Target, a BON domain-containing protein from Planctomycetia (possibly a single domain of it): MSLITLESSRACQALRGSALPALRKLSLQETEAVVVINGRVSSYYLKQLAQEAVMPALDGRELQNQVAVVREPAMYQS

Starting antibody Fv: VH: QVQLVESGGGLVQPGRSLRLSCAASGFTFSTSPMHWVRQVPGKGLEWVSGIYPYGGTTVYADFVKGRFTIARDNAKNSLFLQMNSLRAEDTALYYCAKEAGYYDYGNFGMDVWGQGTTVTVSS VL: AIQMTQSPSSLSASVGDRVTITCRTSQTSEGFLNWYQQKPGKAPKLLIYDANKLQSGVPSRFSGSGYGTDFTLTISSLQPEDFATYFCQQQYDLPWAFGQGTKVEIK

Computed backbone of the complex, before any changes:
């Protein structure tokens, strides 16, 4: 199954139209049967919000929320 | 050339209304989050409102309390702010700002600003 | 709403000095913290996004660091054109917020 371009799908637009940058940074892979959300967020709340943003655009497809929750990623020090 | 030009500012009495416009050019307006940010002369920046692409949400600062409405017209590359029930504390320079969208290589921040339009609310 | 506090409110420094400005948020903003420069009579200009990423066209003497609630903007060697006010801004949670600003004056 071919991946749908991010600009052309309702699911992609739902994610990219979010006010939250944490959601807009996530990646989306789609087939005719499945929508997969990937990426990293700092909380399960943000992971749930990503799912809620995409859910109305599933069009009968299965959702696989593969967003990883990473609580304290390494940051640069000055 | 990427550009934002605000208009519609002026002097108005408290309780009256004013509509600000922002004309955009040089970038894909329809995919960009857009914002209004205000600044009292000599003071800091205050976010007022944002509107997100793809029929996305409109969002407002708490002080707006339903008095302002943000809108966009993608066909005309235009952003608007309808300001009702104006108060003296709404006196400021109002900037139109473009937030970098996902298709702007992942930047997240207001990367293009206009020069602002002045709103003065006074008796 | 996330409260933003910058330190110091103003500072004076000489050309060539290393300048550090801090921004503290009242709750985590993760890495969703931007920095802007504003010169008198001009619109703000984005310098740093996502806490530590340099906007295109911004000189490499500017850098950002931090995660969570404590963030830093550094100018490694202050230049005469860096006279400006600097603002931090969080984009983690609504409503969006700016810090109160830090005015940098060159001696």
């Amino acid at each position: 199954m071919s991946l749908i371009t991010l600009e052309s799908s309702r699911a992609c637009q739902a994610l990219r139209g979010s006010a939250l940058p944490a959601l807009r940074k996530l990646s989306l892979q789609e087939t005719e049967a499945v929508v997969v959300i990937n990426g990293r967020v700092s909380s399960y709340y943000l992971k749930q919000l990503a799912q809620e943003a995409v859910m109305p655009a599933l069009d009968g497809r299965e959702l696989q929320n593969q967003v990883a929750v990473v609580r304290e990623p390494a940051m640069y020090q000055s | 050339q990427v550009q934002l030009v605000e208009s519609g500012g002026g002097l108005v009495q408290p309780g009256r209304s004013l509509r600000l416009s922002c004309a955009a050019s040089g970038f894909t307006f329809s995919t960009s989050p857009m914002h209004w940010v205000r600044q009292v002369p000599g003071k800091g920046l205050e976010w007022v409102s944002g509107i997100y692409p793809y029929g996305g949400t409109t969002v407002y600062a708490d002080f707006v309390k339903g008095r302002f409405t943000i809108a966009r017209d993608n066909a005309k590359n235009s952003l608007f702010l309808q300001m009702n029930s104006l108060r003296a504390e709404d006196t400021a320079l109002y900037y139109c700002a473009k937030e970098a969208g996902y298709y702007d290589y992942g930047n997240f921040g207001m990367d293009v600003w206009g020069q602002g339009t002045t709103v003065t609310v006074s008796s | 709403a996330i409260q933003m506090t910058q330190s110091p409110s103003s500072l004076s420094a000489s050309v060539g000095d290393r300048v550090t400005i801090t921004c503290r948020t009242s709750q985590t903003s993760e890495g969703f913290l931007n920095w802007y420069q504003q010169k008198p009579g001009k619109a703000p200009k984005l310098l740093i996004y996502d806490a530590n990423k340099l906007q295109s066209g911004v000189p490499s003497r500017f850098s950002g660091s931090g995660y969570g609630t404590d963030f830093t903007l550094t100018i490694s060697s202050l230049q005469p054109e860096d006279f400006a006010t600097y603002f931090c801004q969080q984009q983690y949670d609504l409503p969006w917020a700016f810090g109160q600003g830090t005015k940098v004056e060159i001696k």

The site centres on target residues R16 to K25, a stretch of helix and loop where A19, P21 and A22 lie among the basic R16, R24 and K25. It also includes E7, Q13, S42 and part of the C-terminal segment. Antibody residues carry H: or L: for the heavy or light chain, and target residues have no prefix. Numbering runs sequentially along each chain.

All structures and effects on binding here are computed, not measured. Each trial modifies the best design so far, the parent, and its changes are kept only if predicted binding improves.

## Trial 1

What does L:G31Y, in CDR-L1, do to binding?

Prediction: It brings a predicted gain and is kept. Glycine has no lasting contact with the target, whereas the tyrosine rests against Y76. L:A51 also meets Y76, and L:N52 hydrogen-bonds to the M75 backbone, so the added ring probably helps secure the target's C-terminal segment.

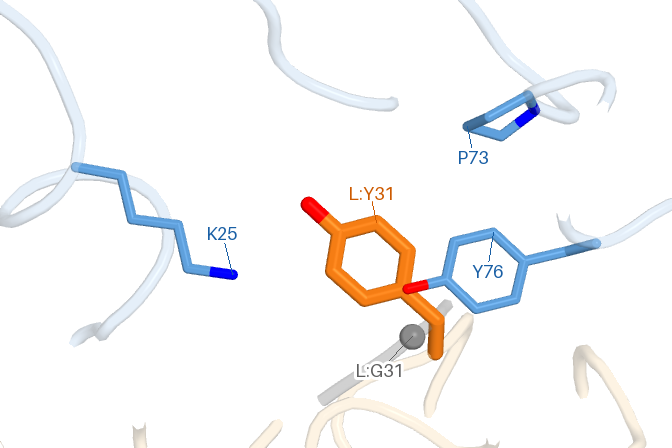
L:G31Y near K25, P73 and Y76, with the old side chain gray, the new one orange and target residues blue. Each close-up shows one of several predicted models, with close polar atoms joined by dashes; the discussion ignores those that don't recur across predictions.

## Trial 2

How do H:Y102F, H:F108M and L:F32D fare together?

Prediction: Computed binding goes down sharply. In the parent, these aromatic residues cover R16, P21, A22, R24 and K25 between them. The variant cannot be placed reliably on the target. A charged aspartate may suit nonpolar P21 and A22 poorly, but no single change can be blamed.

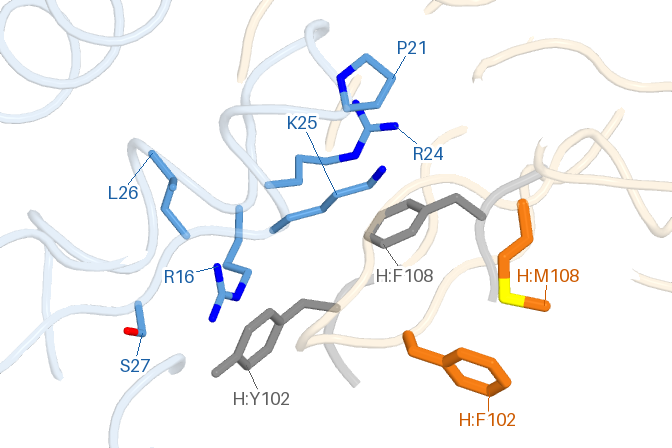
H:Y102F and H:F108M, with R16, P21, R24 and K25.

## Trial 3

What follows from L:D50A, in CDR-L2?

Prediction: The variant is a poorer predicted binder. The aspartate forms a salt bridge with K25 and a backbone hydrogen bond to Y76. Alanine keeps no consistent contact, and the antibody sits differently, suggesting that the charge pair helps position the light chain.

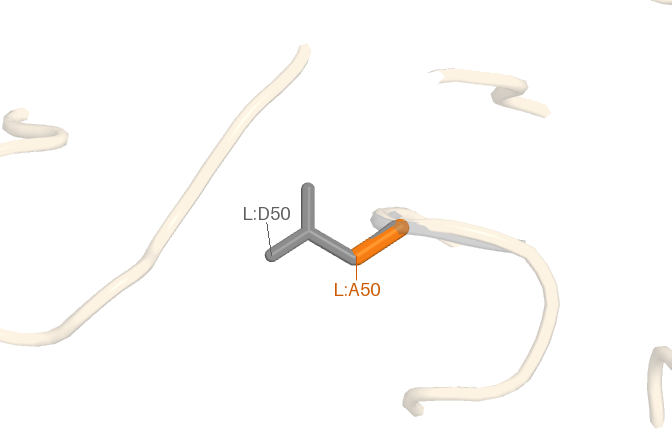
L:D50A, with the parent superimposed on the new pose.

## Trial 4

How does the design respond to H:Y54R, in CDR-H2?

Prediction: There is a large predicted loss. The tyrosine hydrogen-bonds to E7 and lies against E7, Q13 and R16. With arginine, the binding geometry is uncertain. Losing the ring and placing a positive charge near R16 are both plausible causes.

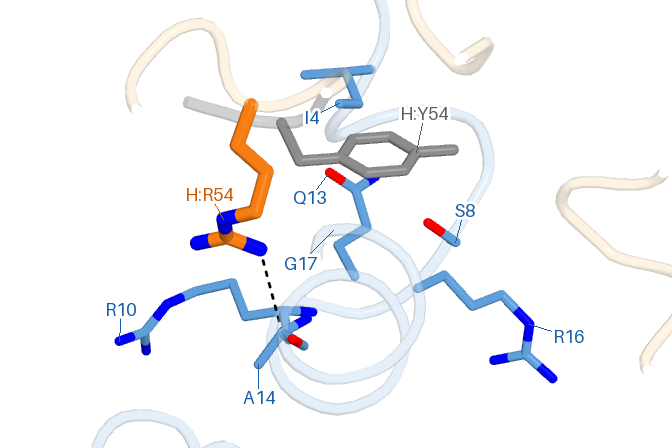
H:Y54R, with R10, Q13, R16 and G17.

## Trial 5

What happens when H:F108H accompanies the reversion L:Y31G?

Prediction: The pair is predicted to diminish binding greatly. In the parent, H:F108 in CDR-H3 contacts P21, R24 and K25, while L:Y31 meets Y76. No dependable pose emerges for the variant. The reversion undoes an earlier gain, and the more polar histidine may add to the cost.

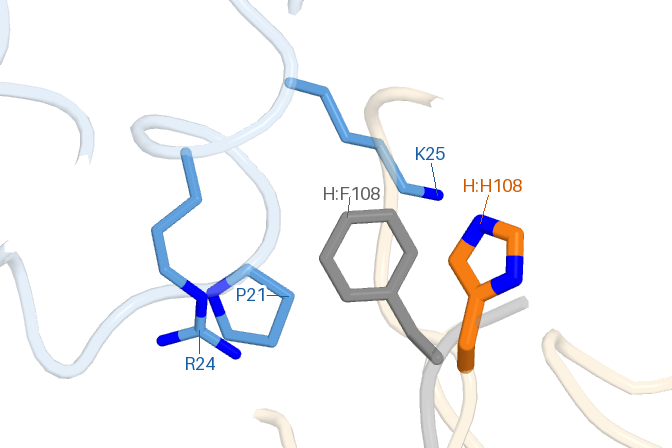
H:F108H near P21, R24 and K25, with the variant overlaid on the parent's pose.

## Trial 6

What is the effect of H:Y102F with L:D50N?

Prediction: The predicted effect is strongly negative. Both changes roughly preserve shape, but one removes a hydroxyl from the ring beside R16 and K25, and the other removes the charge that pairs with K25. The variant's placement is unresolved, and either polar group could matter.

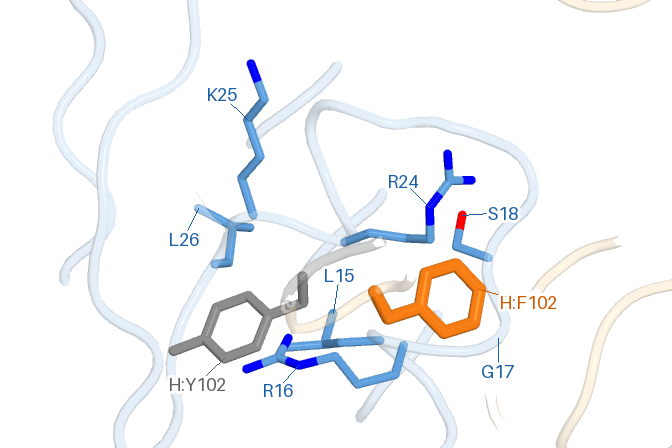
H:Y102F near R16, R24 and K25, with the variant overlaid on the parent's pose.

## Trial 7

Where do H:Y105F, in CDR-H3, and L:Q91Y, in CDR-L3, take the design?

Prediction: Computed binding goes up sharply, and both changes are kept. The glutamine only grazes P21, while L:Y91 packs against it, as aromatic rings often do with proline. H:105 has no steady contact before or after, which makes L:Q91Y the likelier cause, though it is not tested alone.

Elsewhere, H:Y102 gains a hydrogen bond to R16, the H:G106 backbone gains one to K25, and L:Y31 reaches K25. Contacts of H:Y52 with S18 and L:W96 with A19 are lost.

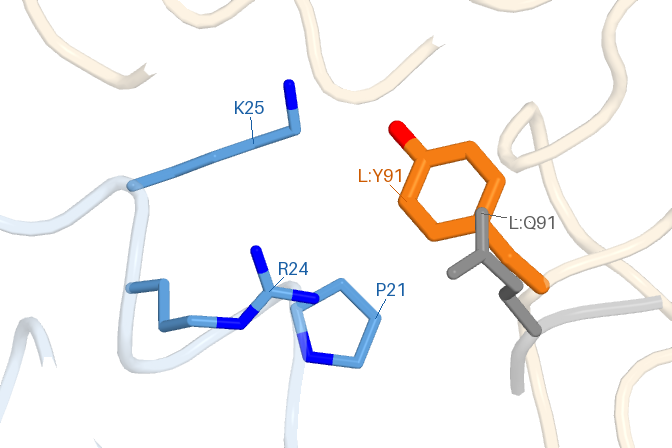
L:Q91Y, with P21, R24 and K25.

## Trial 8

What does H:Y102I do in CDR-H3?

Prediction: The result is a predicted loss. Isoleucine still touches R16 but gives up the hydrogen bond to it and the packing against K25. Tyrosine's reach and hydroxyl appear to suit these long basic side chains better.

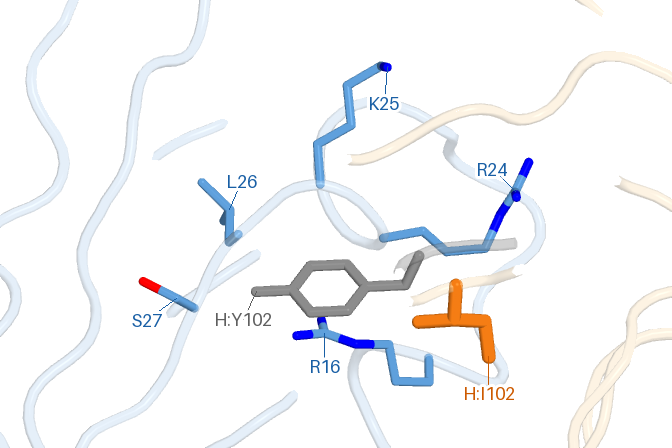
H:Y102I, with R16, R24 and K25.

## Trial 9

How does a variant with H:P33V, L:Y31M and L:N52L compare?

Prediction: It is a better predicted binder and becomes the parent. In CDR-H1, valine brushes R24, where proline had no stable contact. L:M31 preserves the packing against K25 and Y76. L:L52 trades a hydrogen bond to the M75 backbone for packing against M75, and still meets Y76. H:Y52 regains S18, while H:F108 loses P21. These contacts do not single out a cause.

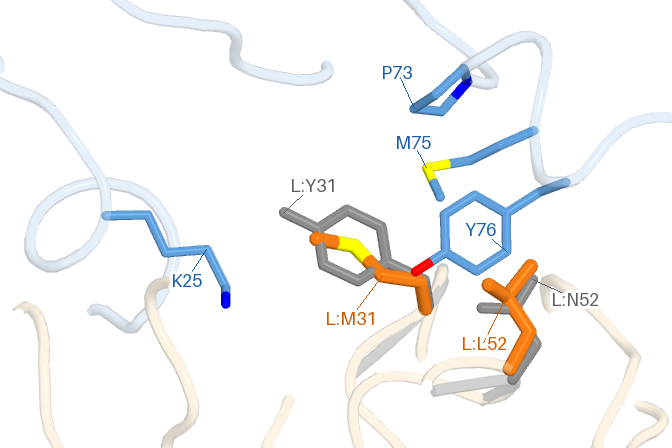
L:Y31M and L:N52L, with K25, P73, M75 and Y76.

## Trial 10

What comes of making L:E30L and L:F32W in CDR-L1?

Prediction: The predicted loss is large. Leucine cannot make the glutamate's hydrogen bond to S42 and scarcely reaches that residue. Tryptophan retains the contacts with P21, A22 and K25, and L:W96 picks up P21, but L:M31 loses K25. The missing bond, the bulkier ring or both may be responsible.

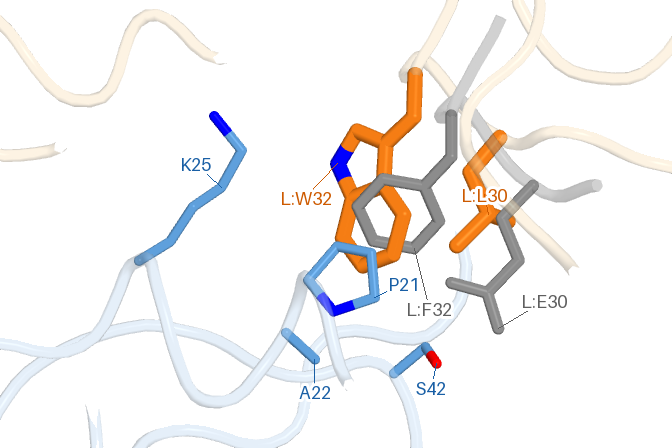
L:F32W and L:E30L, with P21, A22, K25 and S42.

## Trial 11

How do H:V33D, H:Y52E and H:F108Q affect binding?

Prediction: Computed binding goes down steeply. All three parent residues touch R24, H:V33 only lightly, and H:Y52 also lines G17 to A19. Acids might seem natural partners for arginine, yet the variant finds no convincing pose. This patch may need nonpolar packing more than extra negative charge.

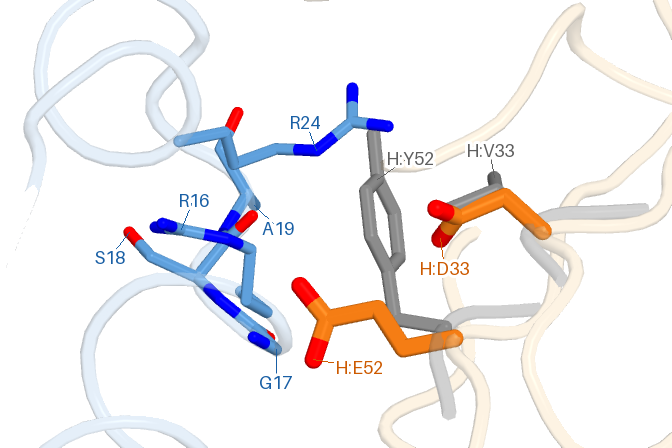
H:Y52E and H:V33D near G17, S18, A19 and R24, with the variant overlaid on the parent's pose.

## Trial 12

What does the reversion L:L52N do in CDR-L2?

Prediction: Computed binding is about the same, and the parent keeps leucine. Asparagine restores the hydrogen bond to the M75 backbone in place of packing on that residue, and both side chains meet Y76. The trade seems even, suggesting that trial 9's gain owes more to H:P33V, L:Y31M or both.

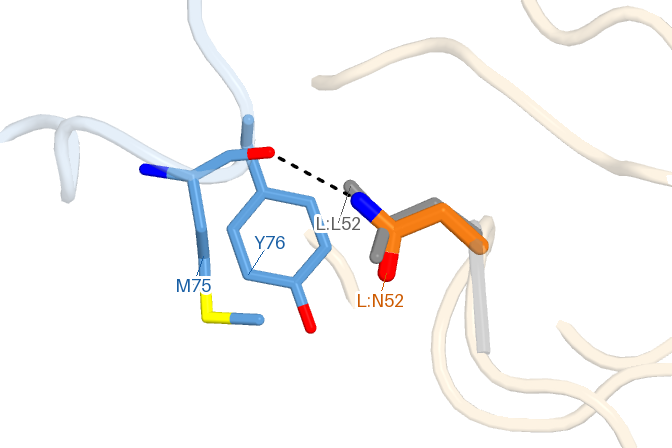
L:L52N, with M75 and Y76.

## Trial 13

What results from combining H:T57I, H:Y102F and L:Y91F?

Prediction: The variant is a much poorer predicted binder. In the parent, H:T57 in CDR-H2 skims G17, H:Y102 hydrogen-bonds to R16, and L:Y91 rests on P21. The new contacts cannot be trusted, as the pose is uncertain. Each change removes a hydroxyl, and losing the bond to R16 is one possible explanation.

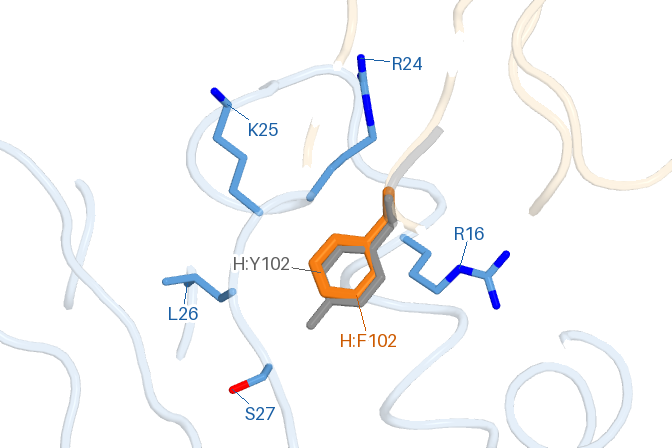
H:Y102F, with R16, R24 and K25.

## Trial 14

How does binding respond to H:Y52F, H:Y102I and H:F108I?

Prediction: Together they cause a large predicted loss. H:F52 no longer meets G17, and H:I102 leaves R16 and K25 for E7. H:I108 keeps R24 and K25 and adds P21, which L:F32 loses. H:F105 now contacts R16 and K25, apparently without compensating. H:Y102I is unfavorable alone, but each change's share here is unknown.

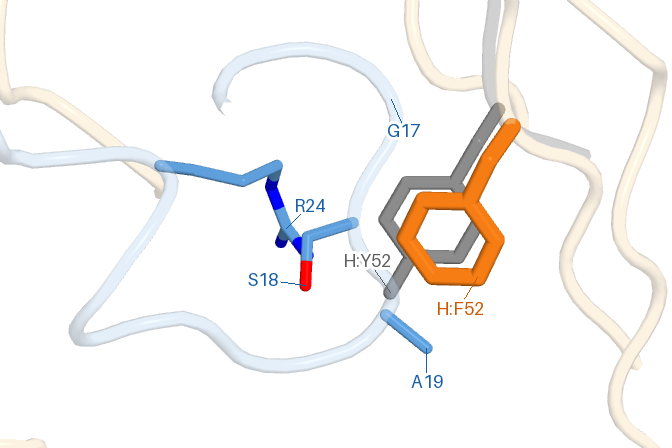
H:Y52F, with G17, S18, A19 and R24.

## Trial 15

What is the effect of H:Y52L, in CDR-H2?

Prediction: The predicted effect is roughly neutral, so tyrosine stays. Leucine covers the same residues, G17, S18, A19 and R24. This position seems to need a side chain that packs along the loop, without requiring a ring or hydroxyl.

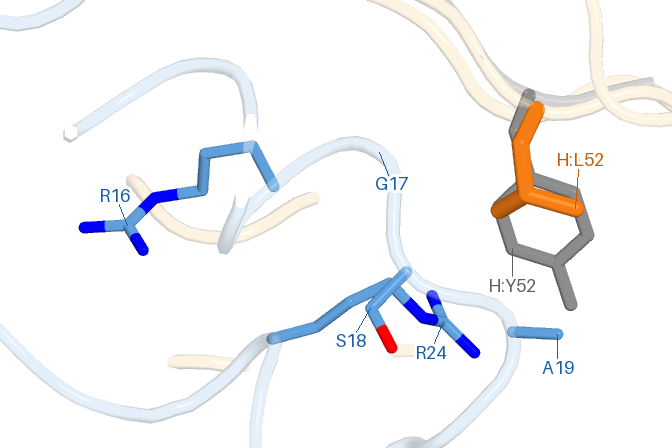
H:Y52L, with G17, S18, A19 and R24.

## Trial 16

How does H:Y102I fare on the current parent?

Prediction: It is again predicted to diminish binding. This time isoleucine packs against both R16 and K25, but the hydrogen bond to R16 is still lost. That bond is the loss shared with trial 8, strengthening the inference that it matters.

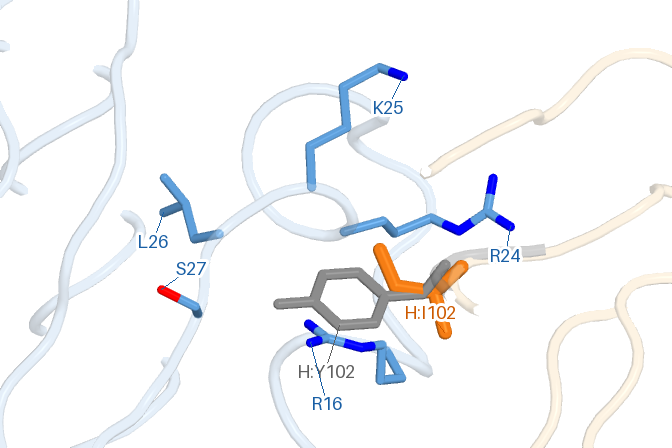
H:Y102I, with R16, R24, K25 and L26.

## Trial 17

What happens with H:F108W, in CDR-H3?

Prediction: The predicted effect is strongly negative. Tryptophan keeps the packing against R24 and K25, adds P21 and hydrogen-bonds to the P21 backbone, so the contacts do not explain the result. The larger ring may strain the surrounding fit.

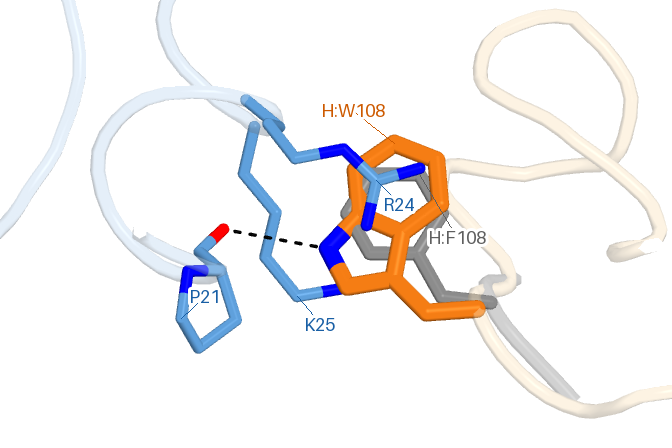
H:F108W, with P21, R24 and K25.

## Trial 18

What do H:G106S and L:Y91R do together?

Prediction: Computed binding goes down markedly. The parent's H:G106 backbone bonds to K25 and L:Y91 lies against P21, while the variant has no reliable placement. Serine may disturb a loop shape that glycine allows, and arginine brings positive charge toward R24 and K25, but their effects cannot be separated.

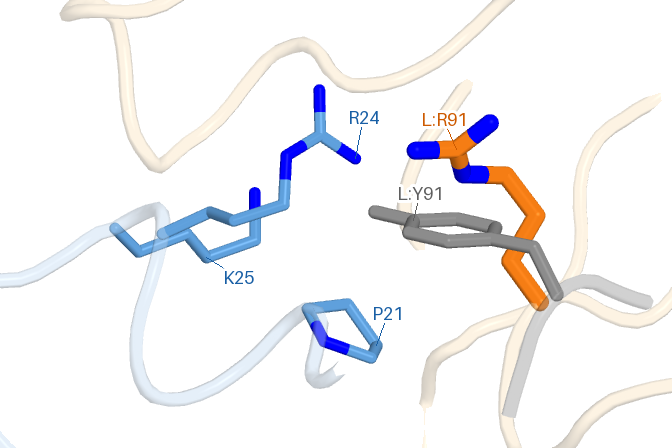
L:Y91R near P21, R24 and K25, with the variant overlaid on the parent's pose.

## What the target wants

The best design comes from trial 9 and is a far better predicted binder than the start, from which it differs by H:P33V, H:Y105F, L:G31M, L:N52L and L:Q91Y.

Final sequence: VH: QVQLVESGGGLVQPGRSLRLSCAASGFTFSTSVMHWVRQVPGKGLEWVSGIYPYGGTTVYADFVKGRFTIARDNAKNSLFLQMNSLRAEDTALYYCAKEAGYYDFGNFGMDVWGQGTTVTVSS VL: AIQMTQSPSSLSASVGDRVTITCRTSQTSEMFLNWYQQKPGKAPKLLIYDALKLQSGVPSRFSGSGYGTDFTLTISSLQPEDFATYFCQQYYDLPWAFGQGTKVEIK

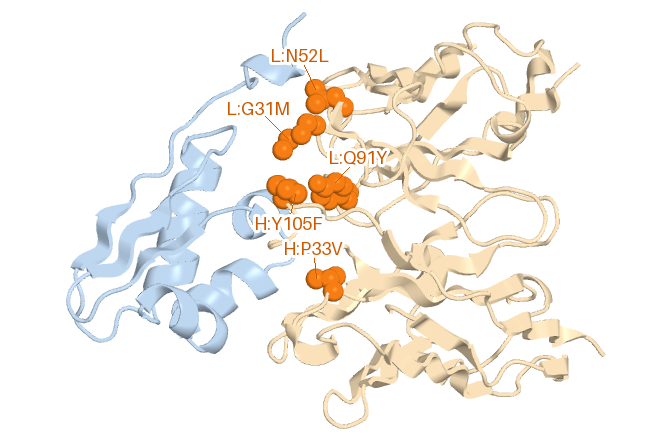
The final complex, with the target pale blue, the antibody pale orange and side chains that differ from the start as orange spheres.

The predictions favor aromatic packing around the target's basic side chains and proline: H:Y54 and H:Y102 at R16, H:F108 at R24 and K25, and L:F32 and L:Y91 at P21. Specific polar partners complete the modelled interface. L:D50 and the H:G106 backbone hold K25, H:Y102 bonds to R16, and L:E30 bonds to S42. H:E99 pairs with R24, though no trial tests it.

Other positions appear more tolerant. Tyrosine or methionine at L:31 reaches Y76, leucine and asparagine serve about equally at L:52, and leucine can stand in for tyrosine at H:52.

The predictions argue against removing the acid at L:50, and against arginine at H:54, isoleucine at H:102 or tryptophan at H:108. Combinations that strip hydroxyls from the contacting tyrosines, or swap the central rings for charged or polar side chains, are also disfavored.